An arginine on one of the target's helices is the most distinctive residue of this site, because it hydrogen-bonds to the backbone of a binder loop. The target is an ASCH domain-containing protein from Edwardsiella, possibly a single domain of it, and the binder is a 73-residue minibinder. Every structure here is a prediction, and every binding outcome is inferred from those structures rather than measured.

Target sequence: MAHTLIFSEALKTAILDGCKTVTRRPIKSACTRSVIKSDQWYWETAFKTMTTLPLPERDCELVIAANTPVLIKASQAFMISRCPHGNAGDLIELATRRADQSVTPFARAELKAIAIELLHDITDHAAIAEGMPPDTPREHFRCIWDGFYHYTPYSWRWNPAVWVLQFAPTEILAEAHR

Starting binder: GEEIIEVILIGVPPAVVASMAESLRKRPEVKSVRVFRENGNDVIYIEFESDVPLNESVDIAIEAYRKAERDNQ

Modelled complex:
Amino acid sequence: MAHTLIFSEALKTAILDGCKTVTRRPIKSACTRSVIKSDQWYWETAFKTMTTLPLPERDCELVIAANTPVLIKASQAFMISRCPHGNAGDLIELATRRADQSVTPFARAELKAIAIELLHDITDHAAIAEGMPPDTPREHFRCIWDGFYHYTPYSWRWNPAVWVLQFAPTEILAEAHR
Amino acid sequence: GEEIIEVILIGVPPAVVASMAESLRKRPEVKSVRVFRENGNDVIYIEFESDVPLNESVDIAIEAYRKAERDNQ
């Protein structure tokens, strides 16, 4: 079965207009921490390990801590090979979800590339490619993000790791323009 | 793509590390487990079958630690 990405009506419009070419989705894992509950020294050590990336090659290891004395390192290649949204080169489905929870496809697309980033590393240029207006695009993106993920472990304040999914529509479905 | 994750165990007793490795070796999702000592910590390399999703790989490692911790108290 083809993988499906769900978008709001506004983001669907941005995709169909050619303004949105990338989407970020949280990497869902058990590795979240509460700063308040934890041994503060241990947490900061684990967190600092999580933020270290080898710069020029980006052969980076995303370190995942699980509120335990356990640090999990995985190469970017390992993580990308296990992306739940597909593989580079895949044909994927772009859809909206209606108030009655029905899913309505509006396009097919090629998944062009998969990357992993920390959410706060989004640039202004990347936020514009997410479909945000160019006048403070990171702030617009933050607001949209927390519209989806506020009060979850993936909210903006936690700077979660994200899949960065670059895509290009290959077919606009007939019902996209109703 | 690599099929291995690296699990660094900070200040974890050797009995817990051994129990964790034994538990992991029994899982059908796990192809191999190697244990090293590096920079004063025990480190477990877990090789997963290629069809194991990322979140499941992470959850398996963490559950193995938590089970080993419980079993060795």

That arginine is Arg82. Elsewhere in the starting complex, the binder's first strand pairs with the target's backbone at Leu71 and Lys73, and its second helix lies against a largely hydrophobic surface. Each step edits the reference, meaning the best design so far, and is compared with it.

## Step 1: S57K

S57K, in the binder's second helix, lowers predicted affinity. Ser57 only grazes the target's Phe78 and Arg82, and with lysine there the complex cannot be modelled confidently. A long, positive side chain may be unwelcome so near Arg82. The starting design remains the reference.

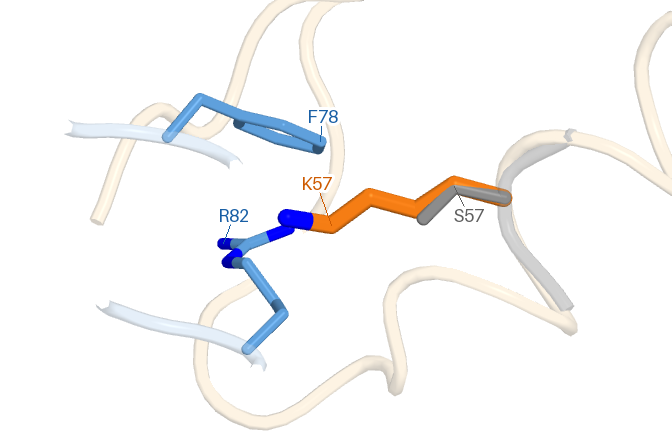
S57K laid onto the reference pose near target Phe78 and Arg82, with the old side chain gray, the new one orange and target residues blue. The close-ups each come from a single predicted structure, whose polar contacts are dashed; the text counts only contacts that most of the models share.

## Step 2: L54F

With L54F, at the start of the second helix, predicted affinity is much higher. Leu54 rests against the target's Phe78, Met79 and Trp163. Phe54 keeps those partners, reaches Ile27, Leu62, Ala74 and Arg82 as well, and forms a main-chain hydrogen bond with Arg82. The larger, flat ring probably fills a hydrophobic pocket that leucine leaves partly empty.

Nearby, binder Pro53 picks up target Pro84 and binder Val58 picks up target Ser29, while binder Ile5 loses target Ile72. The edit is carried forward.

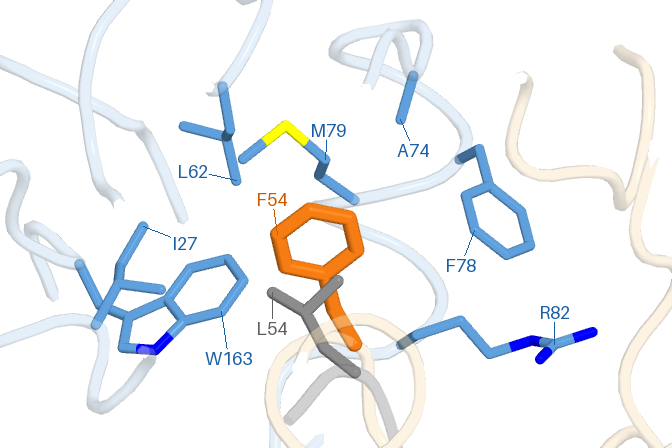
L54F among target Ile27, Leu62, Ala74, Phe78, Met79, Arg82 and Trp163.

## Step 3: I5D

Predicted affinity is much lower after I5D, in the first strand. Ile5 lies against target Phe78, whereas the aspartate variant has no reliable placement. The likely cost is putting a carboxylate, which needs water or polar partners, against a nonpolar ring. Ile5 stays.

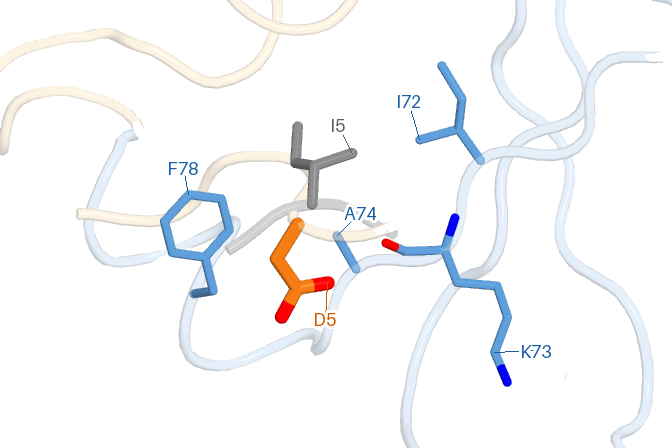
I5D laid onto the reference pose, with target Ile72, Lys73, Ala74 and Phe78.

## Step 4: N55L

N55L, in the second helix, sends predicted affinity far lower and is dropped. Asn55 makes only glancing contact with target Ile27, Lys28, Ser29, Pro84 and Trp163, and the leucine variant yields no trustworthy complex. Such light contacts do not explain so large a loss, though a small polar residue may suit the pocket's rim better.

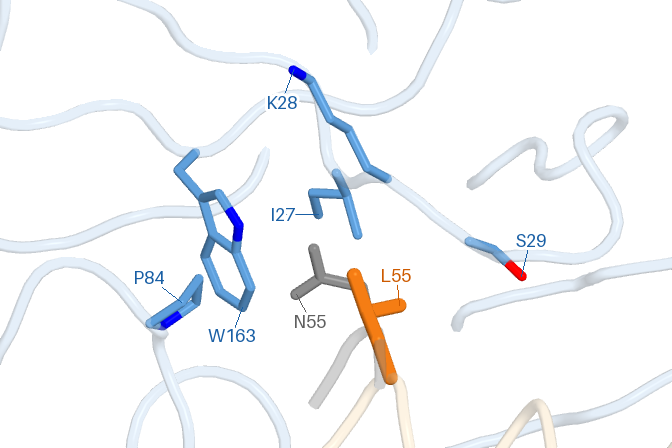
N55L beside target Ile27, Lys28, Ser29, Pro84 and Trp163.

## Step 5: V52R

In the loop before the second helix, V52R gives much lower predicted affinity. The backbone of Val52 hydrogen-bonds to target Arg82; after the edit, the binder's position is uncertain. Arginine offers the same backbone atoms, so the trouble presumably lies in its side chain, which could repel Arg82 or reshape the loop. Valine is retained.

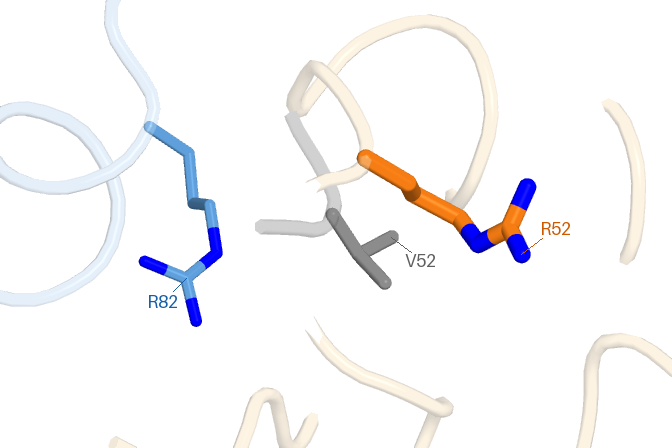
V52R next to target Arg82.

## Step 6: E3W

E3W, near the binder's N-terminus, leaves predicted affinity far lower than the reference. Glu3 touches target Phe78 and forms a salt bridge with Arg82. Trp3 contacts both but cannot pair charges, and the binder adopts a different pose. Extra aromatic surface seems a poor trade for the salt bridge, so Glu3 remains.

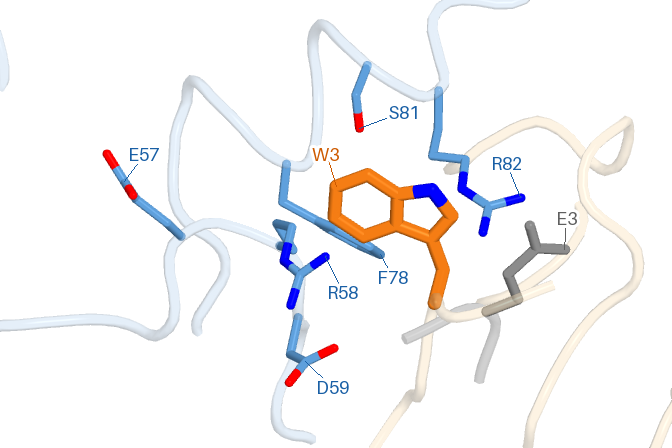
E3W with target Glu57, Arg58, Asp59, Phe78, Ser81 and Arg82.

## Step 7: E2M

Predicted affinity is essentially unchanged by E2M, in the same terminal loop. Glu2 just brushes target Phe78, and Met2 brushes Ser75 and Phe78. Binder Phe54 loses its contact with target Leu62 at no evident cost. The position looks peripheral, and the edit is not kept.

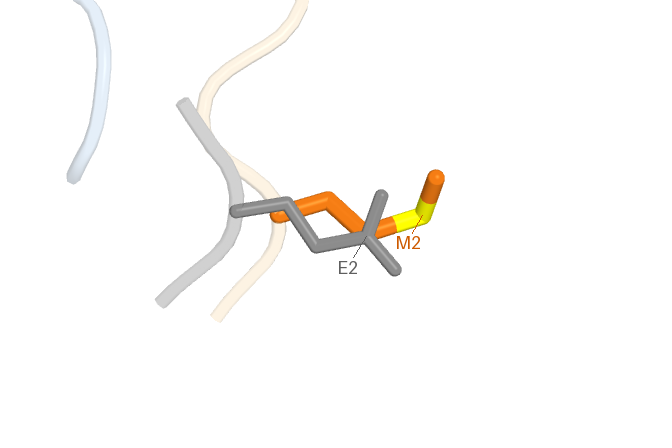
E2M, with no target residue close enough to be drawn.

## Step 8: I4G

I4G, in the first strand, makes predicted affinity much higher. Isoleucine and glycine alike make only marginal contact with target Phe78, but the neighboring binder Ile5 regains target Ile72. Removing a branched side chain may let the strand settle more closely, although the contacts hardly account for a gain this size. The reference now carries L54F and I4G.

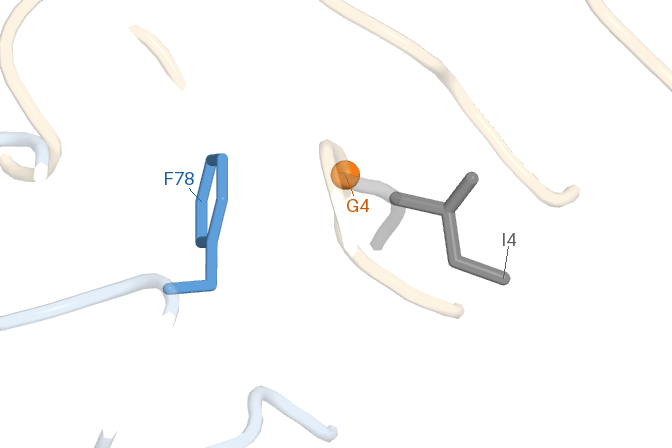
I4G near target Phe78.

## Step 9: I62L

Further along the second helix, I62L leaves predicted affinity about level. Ile62 sits against target Ala30, Cys31, Thr45, Val70 and Ile72, and Leu62 keeps all but Cys31 and Thr45. This patch apparently accepts either shape of a similarly sized hydrophobic residue. The reference keeps isoleucine.

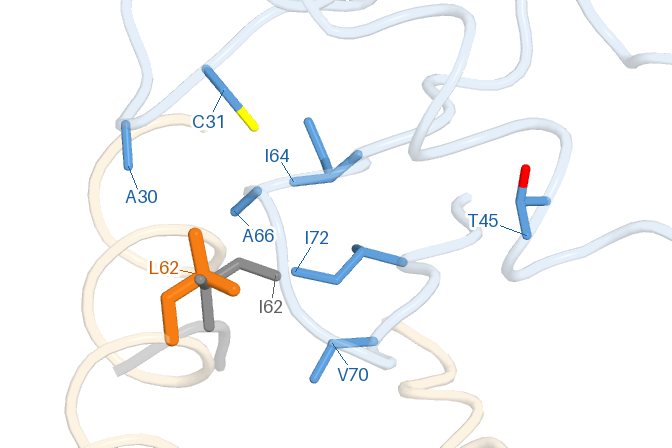
I62L among target Ala30, Cys31, Thr45, Ile64, Ala66, Val70 and Ile72.

## Step 10: E2T

E2T makes no appreciable difference to predicted affinity and is set aside. Thr2, like Glu2, merely skims target Phe78. Acidic, hydrophobic and small polar side chains all fare alike here, which suggests that this position contributes little to the interface.

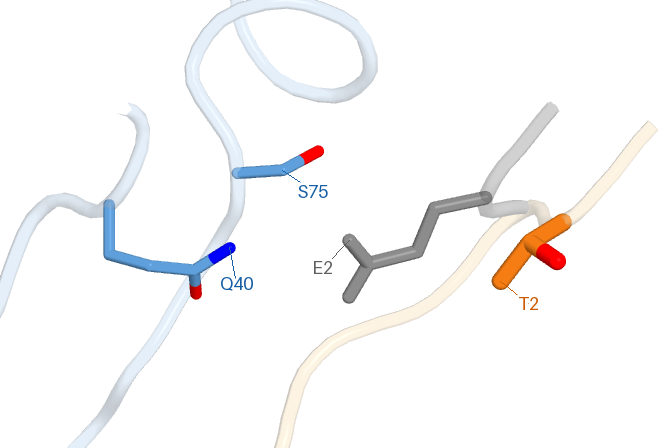
E2T with target Gln40 and Ser75.

## Step 11: I10K

Predicted affinity is higher with I10K, in the loop after the first strand. Both residues make the same main-chain hydrogen bond to target Pro69. Elsewhere, binder Leu9 gains contact with target Val70, and binder Tyr65 loses target Thr68.

Lysine shows no new partner of its own, so the cause is unclear; it may suit a partly exposed edge or allow a small shift in the strand. I10K joins the reference.

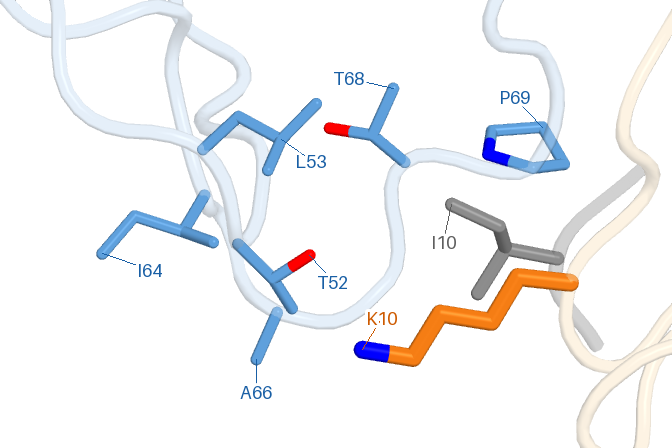
I10K near target Thr52, Leu53, Ile64, Ala66, Thr68 and Pro69.

## Step 12: F54V

F54V results in much lower predicted affinity. In the current reference, Phe54 contacts target Ile27, Trp43, Ala74, Phe78, Met79, Arg82 and Trp163. Valine preserves the main-chain bond to Arg82 but no longer reaches Ile27, Trp43 or Ala74.

Packing is also lost between binder Glu6 and target Lys73, and between binder Val58 and target Cys31 and Ile72. An underfilled pocket seems to loosen the surrounding interface. Phe54 stays.

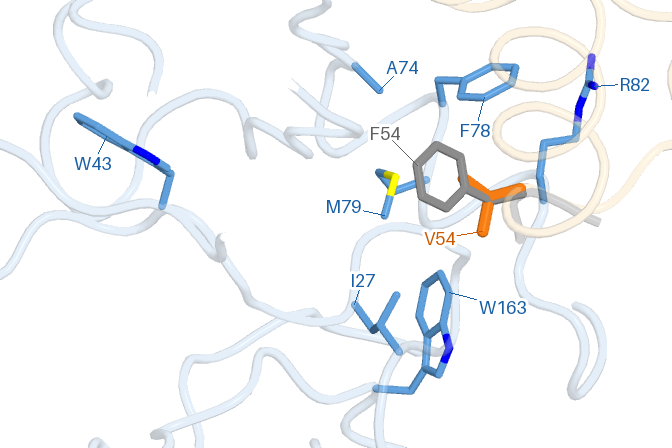
F54V surrounded by target Ile27, Trp43, Ala74, Phe78, Met79, Arg82 and Trp163.

## Step 13: E6M

After E6M, in the first strand, predicted affinity is far lower. Glu6 pairs with the backbone of target Lys73 and also lies against that residue, while the methionine variant has no dependable binding mode. Losing a negative charge beside the lysine is a plausible cause, though no salt bridge is seen in the reference. The edit is discarded.

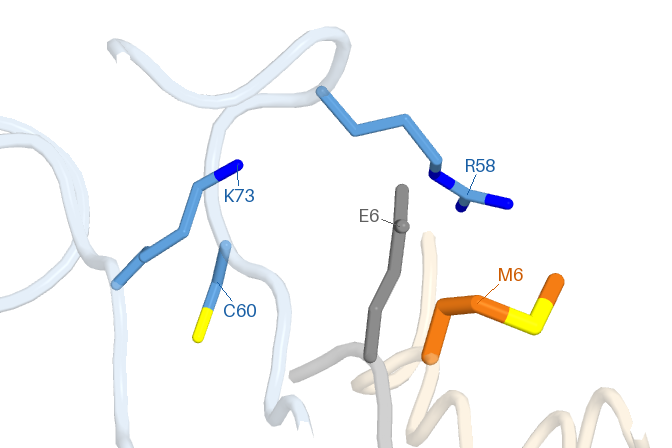
E6M with target Arg58, Cys60 and Lys73.

## Step 14: F54Y

F54Y lowers predicted affinity. Tyrosine retains the main-chain bond to target Arg82 and all of phenylalanine's partners except Trp43. Binder Asp59 gains packing against target Ala30, while binder Val58 loses target Cys31. The ring probably still fills much of the pocket, but its hydroxyl may fit poorly in these nonpolar surroundings. The reference is unchanged.

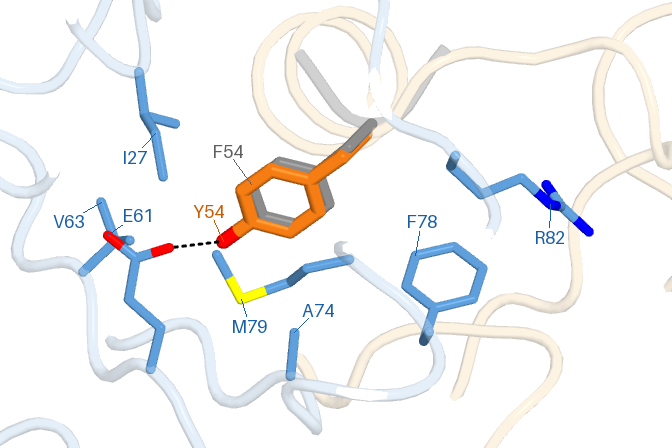
F54Y among target Ile27, Glu61, Val63, Ala74, Phe78, Met79 and Arg82.

## Step 15: F54I

With F54I, predicted affinity is much lower. Isoleucine holds on to target Trp43, Phe78, Met79, Arg82 and Trp163, along with the main-chain bond, but misses Ile27 and Ala74. Binder Glu6 and Val58 lose the same packing as with valine, and new contacts from binder Val7 to target Ile72 and binder Asp59 to target Ala30 do not compensate.

Leucine, valine and isoleucine all miss target Ile27 and Ala74, whereas both aromatic residues reach them, which suggests that the pocket needs reach as well as hydrophobicity. Phenylalanine is kept.

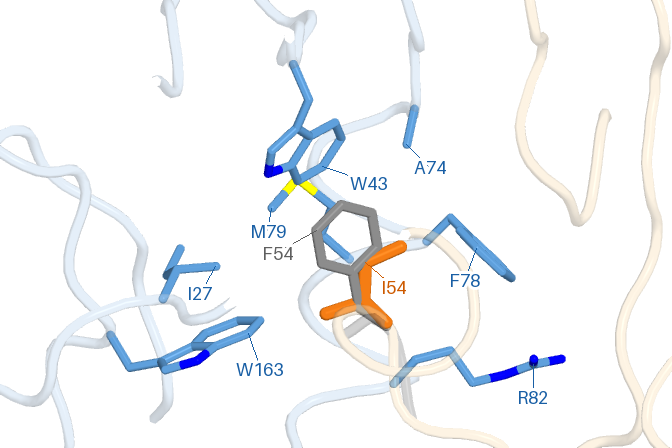
F54I with target Ile27, Trp43, Ala74, Phe78, Met79, Arg82 and Trp163.

## The best design and what the target favors

The best design is the reference from step 11, carrying I4G, I10K and L54F. Its predicted affinity is much higher than that of the start, and its interface is modelled with confidence.

Final binder: GEEGIEVILKGVPPAVVASMAESLRKRPEVKSVRVFRENGNDVIYIEFESDVPFNESVDIAIEAYRKAERDNQ

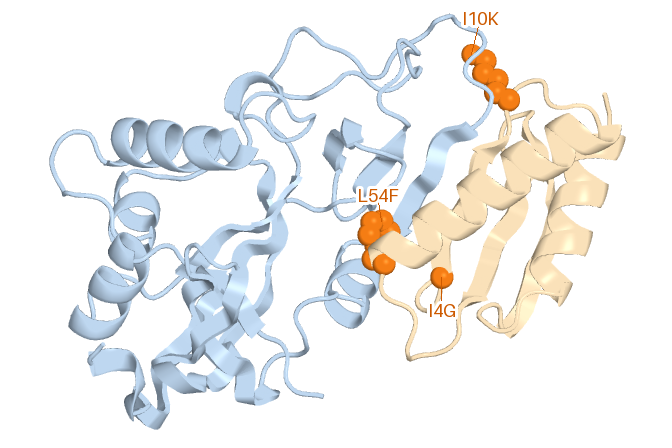
The whole final complex, with the target pale blue, the binder pale orange and the side chains that differ from the start as orange spheres.

The predictions favor phenylalanine at binder position 54, in the pocket lined by target Ile27, Trp43, Ala74, Phe78, Met79 and Trp163. Tyrosine does worse there, and the aliphatic residues tried do far worse. Along the same helix, binder Val58, Ile62 and Tyr65 extend the hydrophobic face, with leucine tolerated at 62.

They also favor a binder strand paired with the target's backbone from Pro69 to Lys73, carrying hydrophobic Ile5 and acidic Glu6, with glycine preferred to isoleucine at position 4 and lysine preferred to it at 10. Around target Arg82, the favored arrangement keeps binder Glu3 and the loop backbone that hydrogen-bonds to the arginine. Binder position 2 accepts varied chemistry.

To preserve predicted affinity, avoid positive charges at binder positions 52 and 57, aspartate at 5, and hydrophobic replacements for Glu3, Glu6 or Asn55.